# Designing a minibinder against a CBM-cenC domain-containing protein

How does a small helical protein grip a surface where aromatic rings sit among charged side chains? Covering the rings shields them from water, but covering a charge is costly unless it finds a polar partner. That is the problem posed by this patch of strands and loops on a CBM-cenC domain-containing protein from unclassified Lentisphaerota.

The target sequence, possibly one domain of the protein: MRRYLLFCLLAAGLSLTAETLRHPITFSEGLPGWWANSKLFAVAPGEHGTELVITGDQEQEKGYQRLIGLVKDISAEQLTGQTWNMSFQALIPKLTGAVKVEVRQIGADDKSVTYNTIRLRQFDQAATWQTFSLDCKMSEKTVKIGIYITADFLAPDDQVRIRQFVLTKP

The starting binder, 70 residues long: MPLSKEDKQNLKDFKYGYKVGKKLYDKIEKKLGRPLNEEEIQKLAKYLKNKVKKYLDREDFATMLRRLAQ

Every structure and effect here is predicted, with no measured binding data involved. Each trial applies script-chosen substitutions to the baseline, the best design so far.

Trial 1. The predicted consequence of L11F, F14I and D57K is a large loss in binding. In helix 1, F11 reaches beyond target Y64 to W35, N37 and R66, but I14 gives up target G63 and F153. In a loop, K57 forfeits a salt bridge to target R119. The pose shifts, and no single substitution can be blamed.

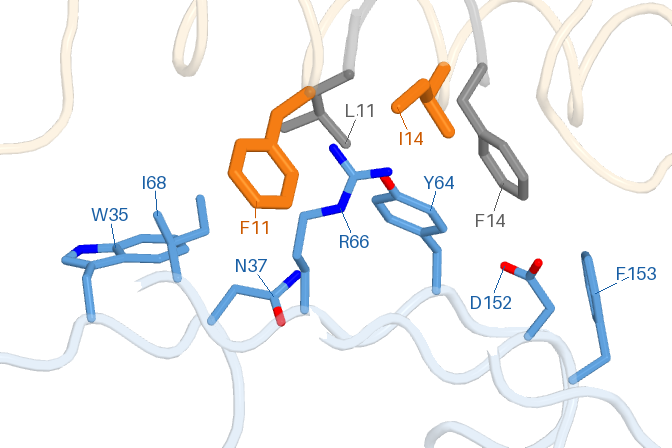
L11F and F14I near target W35, Y64 and F153, with old side chains gray, new ones orange and target residues blue. Only one of the repeated predictions is pictured each time, with dashes for its possible hydrogen bonds; a bond that most other predictions lack is treated as absent in the text.

Trial 2. When N10L, R67E and Q70W are applied, binding is expected to weaken sharply. Binder N10 and Q70 only graze the target, whereas R67 in helix 3 pairs with target E61 and rests on F153. Reversing its charge could cause repulsion, but the variant cannot be placed reliably, so its contacts are unknown.

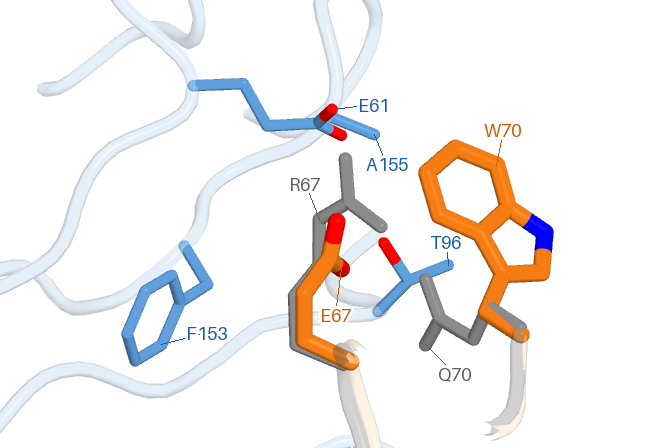
R67E and Q70W, overlaid on the earlier pose, near target E61, T96 and F153.

Trial 3. The variant with E6L, D7N and R67E is modelled as a badly compromised binder. In the baseline, E6 hydrogen-bonds to target S112, and D7 engages target R104 and Y148. Removing both helix 1 acids while reversing R67 plausibly spoils the charge pairing, though again no dependable binding position emerges.

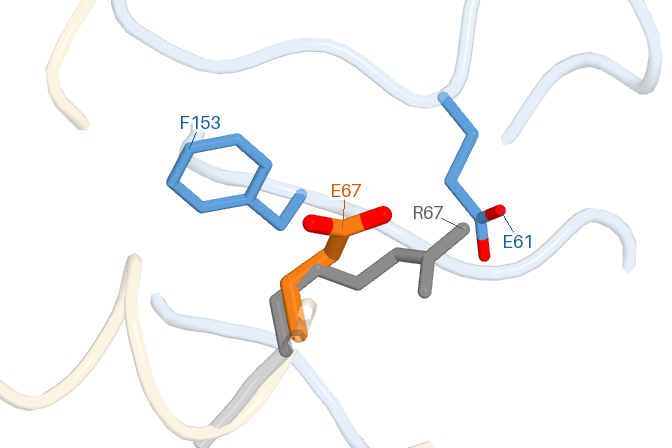
R67E, overlaid on the earlier pose, beside target E61 and F153.

Trial 4. Here is the call for L3N and L11Y: predicted binding is up. Loop residue 3 trades packing against target W35 for a hydrogen bond to the backbone of target D110, while binder M1 takes over W35 and P2 settles on target I68 and L70. Y11 meets target Y64 as leucine did, now with an aromatic ring. Either substitution could be responsible, and both enter the baseline.

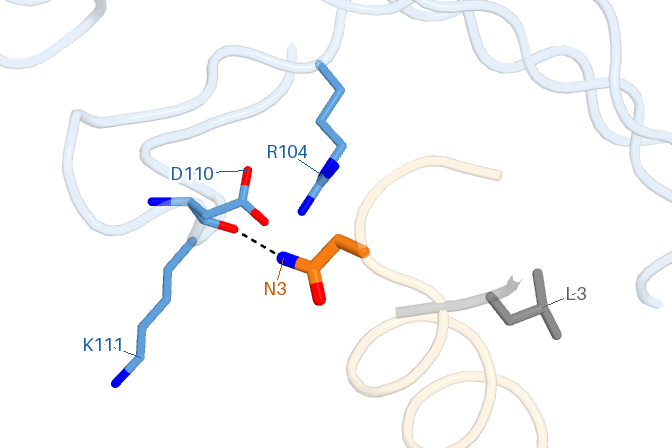
L3N near target R104, D110 and K111, with the old binder overlaid on the new pose.

Trial 5. For K15Y and F61I, computed affinity is far lower than the baseline's. Neither position holds a lasting target contact before or after, so the contacts offer little explanation. The substitutions may disturb how the binder's own helices fit together.

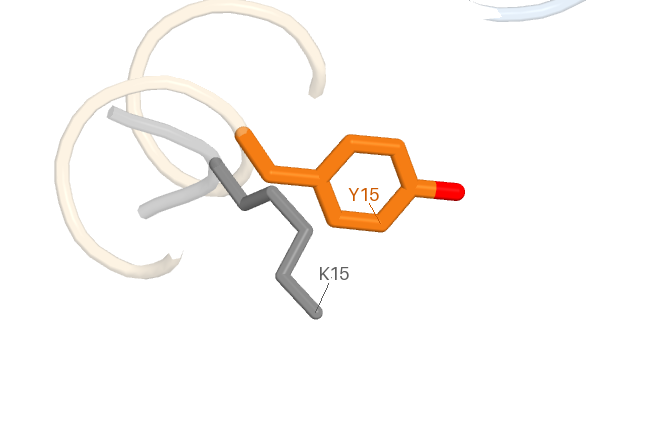
K15Y, with no target residue close enough to draw.

Trial 6. With Y11K and F14T in place, the binder is predicted to fall far below the baseline. K11 still lies against target Y64, but T14 loses target F153, keeping only G63 and Y64. Replacing two rings with polar side chains probably leaves this aromatic patch poorly covered.

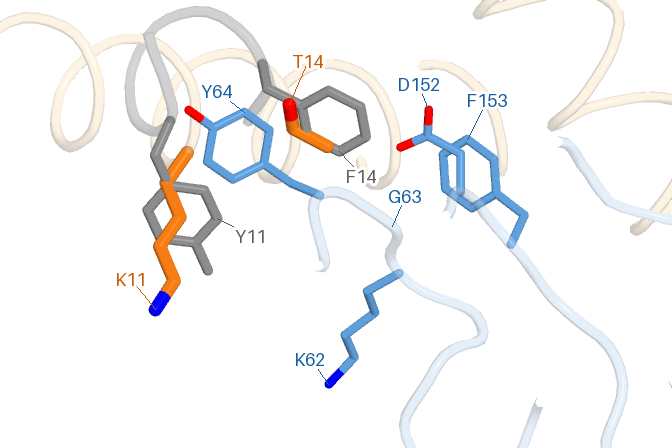
Y11K and F14T near target G63, Y64 and F153.

Trial 7. D7S brings a large predicted loss in complex formation. In the current baseline, D7 forms a salt bridge with target R66, and both touches and hydrogen-bonds to target Y64. With serine, no trustworthy pose is found. This lone substitution suggests that the position needs more charge or reach than serine offers.

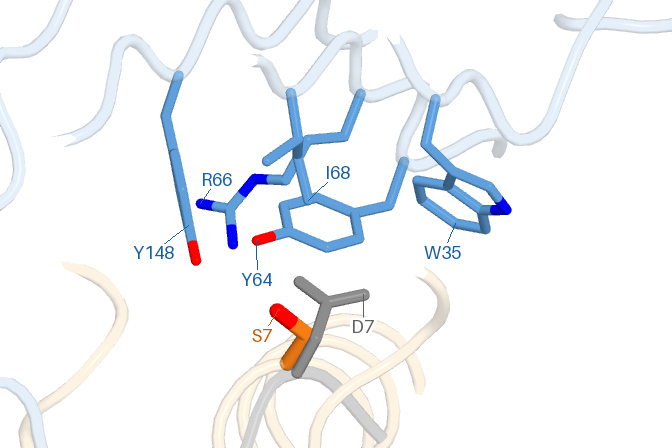
D7S among target W35, Y64, R66 and Y148.

Trial 8. Once D7E, N10E and K46E are applied, binding is expected to strengthen. The longer E7 keeps its links to target Y64 and R66 and adds W35. E10 stays against target Y64 and gains salt bridges to R66 and R104, which neutral asparagine cannot make. Position 46, in helix 2, has no stable target contact either way. Better pairing with the arginines is a likely reason, though the effects are not separated. All three carry forward.

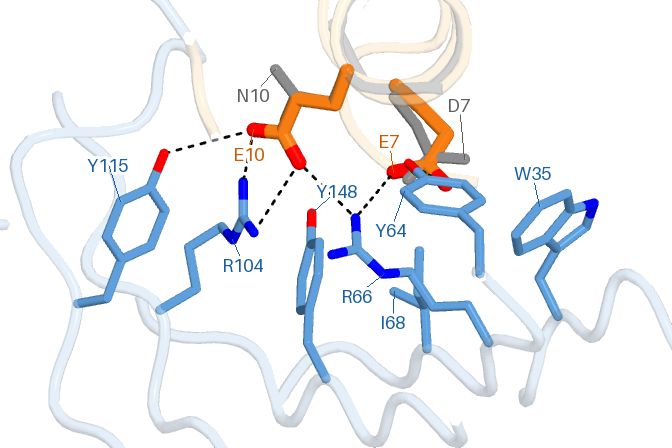
D7E and N10E near target W35, Y64, R66 and R104.

Trial 9. The N3Q and E7L variant behaves as a weaker binder in the prediction. Q3 drops the hydrogen bond to target D110. L7 finds nonpolar contacts with target I68 and Y148 but abandons W35, Y64 and R66. The new packing apparently does not repay these losses.

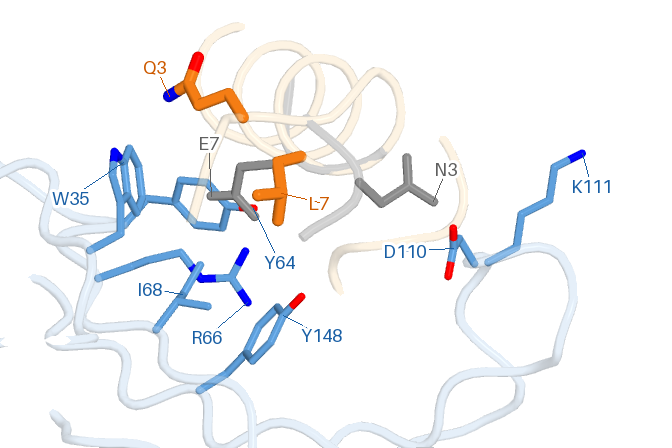
E7L and N3Q near target R66, I68, D110 and Y148.

Trial 10. The call for D60E and L68D is that modelled binding is far down. In helix 3, D60 bridges target K100 and R119. E60 keeps only K100, although it escapes the like charge of target D152. Position 68 has no persistent target contact, but an acid replacing leucine might destabilize the binder itself.

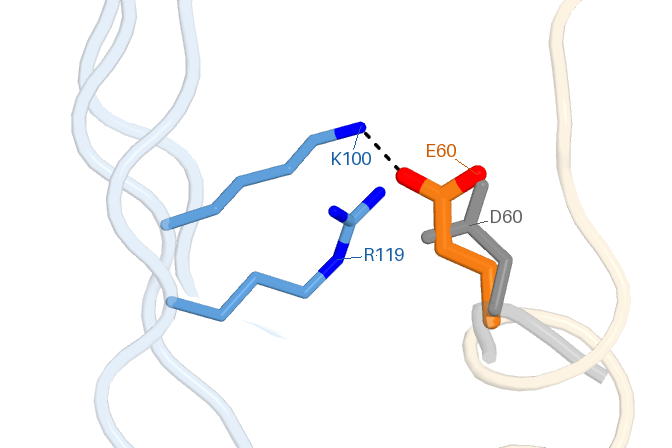
D60E beside target K100 and R119.

Trial 11. With T63V, predicted affinity is higher than the baseline's. In helix 3, T63 only brushes target A98, D152 and F153, whereas valine nestles against G97 and A98. Valine is about the same size, with a methyl in place of the hydroxyl, which probably suits this small nonpolar spot. T63V joins the baseline.

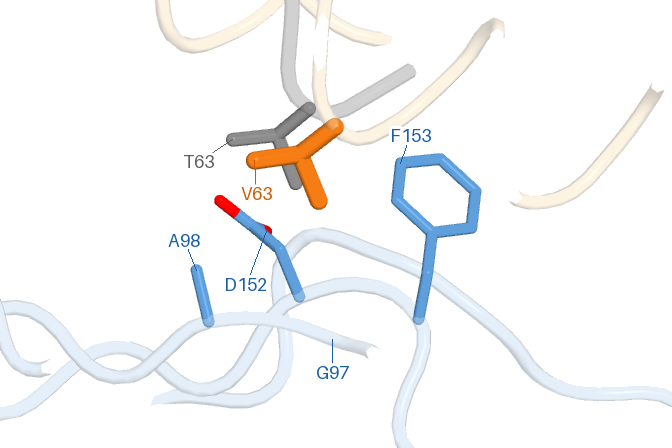
T63V near target G97, A98, D152 and F153.

Trial 12. Carrying E10S, F14L and Y55F, the binder is expected to trail the baseline by a wide margin. S10 loses the salt bridges to target R66 and R104, and L14 retains only target Y64. Loop residue 55, stripped of its hydroxyl, loses a hydrogen bond to target R66 and leaves Y64 too. Each loss could contribute.

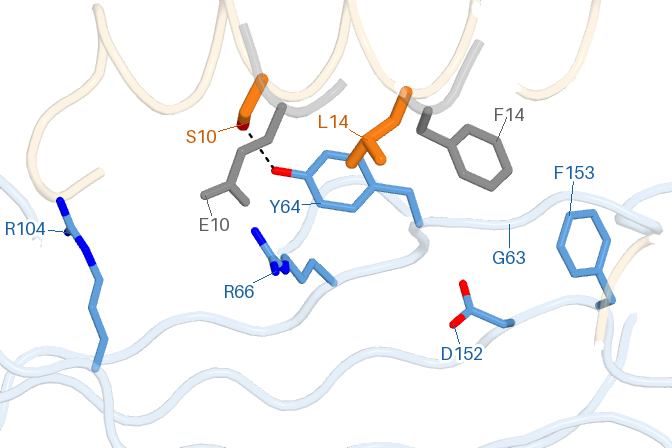
F14L and E10S near target Y64, R66, R104 and F153.

Trial 13. The computed consequence of F14L alone is a loss in binding. Leucine touches target Y64 but misses G63 and F153, and binder E7 also sheds contacts. Hydrophobicity seems insufficient without the ring's span. The drop is milder than in trial 12, suggesting that E10S, Y55F or both added damage there.

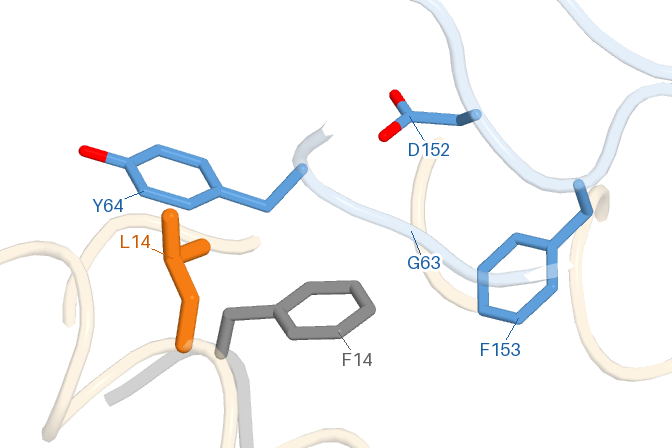
F14L beside target G63, Y64 and F153.

Trial 14. When P2I, R58L and V63I are applied, predicted binding stays about the same. I2 exchanges target L70 for W35, I63 exchanges target A98 for F153, and position 58 remains without a regular target partner. These nonpolar trades may simply balance out. The baseline stands.

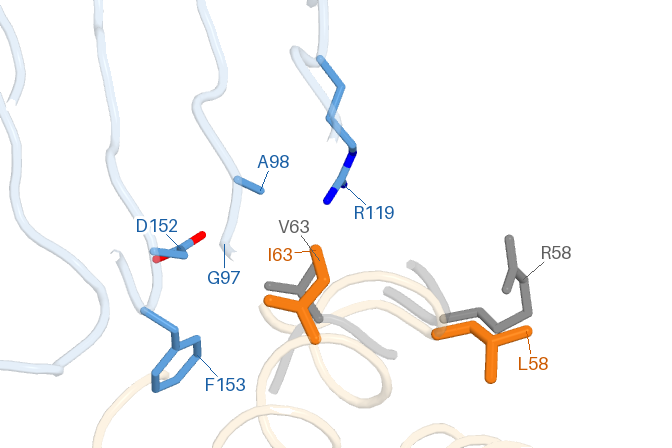
V63I and R58L near target G97, A98, R119 and F153.

Trial 15. Variant R67I is modelled as roughly equivalent to the baseline. Arginine's hydrogen bonds to target T96 and the F153 backbone disappear, while isoleucine leans on target Q60 and F153. A positive charge thus looks dispensable here, although the acid in trials 2 and 3 may still have hurt. R67 is retained.

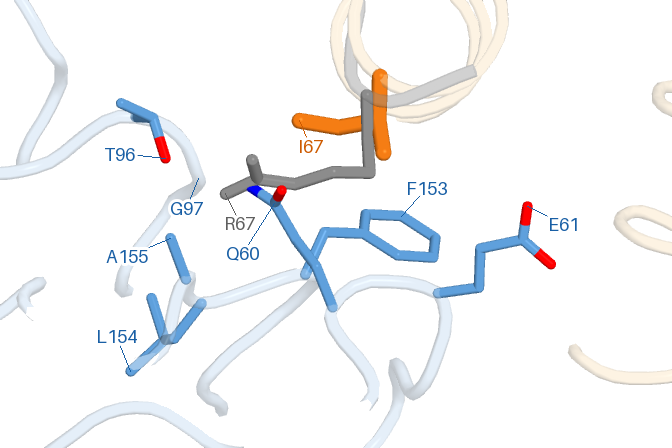
R67I near target Q60, T96, F153 and A155.

Trial 16. For E10L, F14M and Y55F, the prediction is that binding is steeply down. L10 cannot pair with target R66 and R104, M14 misses target G63 and F153, and F55 lets go of target Y64 and R66. As in trial 12, charge pairing and aromatic packing are lost together, which probably explains the size of the drop.

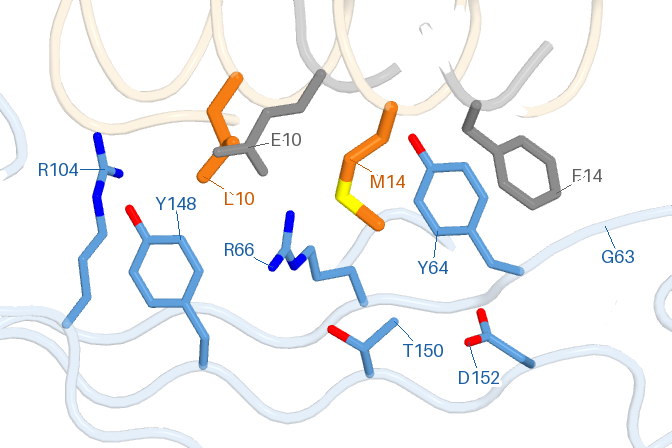
F14M and E10L near target G63, Y64, R66 and R104.

Trial 17. P2F, E6D and F14M give lower computed affinity than the baseline. F2 swaps target L70 for W35, and the shorter D6 keeps only its hydrogen bond to the backbone of target S112. M14 again touches only target Y64, making the missing ring a reasonable suspect, though it is not isolated here.

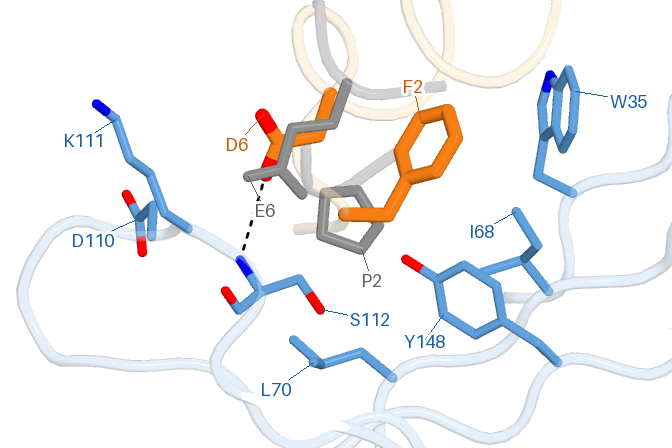
P2F and E6D near target W35, I68, L70 and S112.

The best design overall is the one from trial 11, carrying L3N, D7E, N10E, L11Y, K46E and T63V. It is predicted to bind far better than the start, and its interface is modelled with confidence.

The final sequence: MPNSKEEKQEYKDFKYGYKVGKKLYDKIEKKLGRPLNEEEIQKLAEYLKNKVKKYLDREDFAVMLRRLAQ

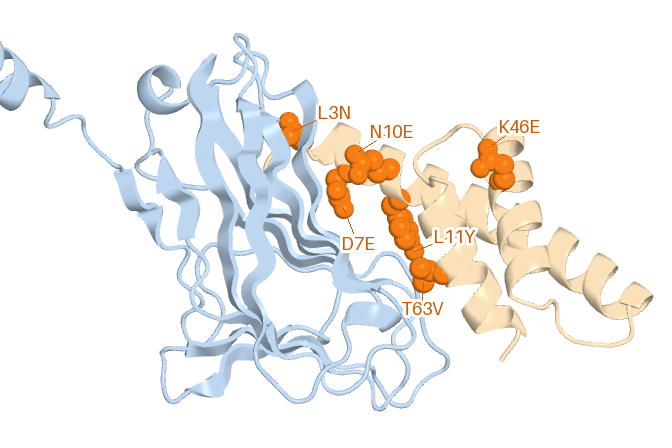
The final complex, with the target pale blue, the binder pale orange and side chains that differ from the start as orange spheres.

So what does this target want? The predictions favor an aromatic center flanked by acids. Binder F14 spans target G63, Y64 and F153, supported by binder Y11, Y18 and M64. On one side, binder E7 and E10 pair with target R66, with E10 also reaching R104, while binder Y55 and E6 hydrogen-bond to target R66 and S112 respectively. On the other, binder D57, E59 and D60 face the target's K100, R119 and R121 cluster. A compact nonpolar side chain at binder position 63 suits target G97 and A98.

Binder positions 2 and 67 appear to tolerate isoleucine. The predictions argue against losing the ring at 14 or the acid at 7. Less directly, because these substitutions came in groups, they also disfavor removing the acids at 10 and 57, lengthening D60, and assuming that residues off the interface, such as binder F61 and L68, are free to change.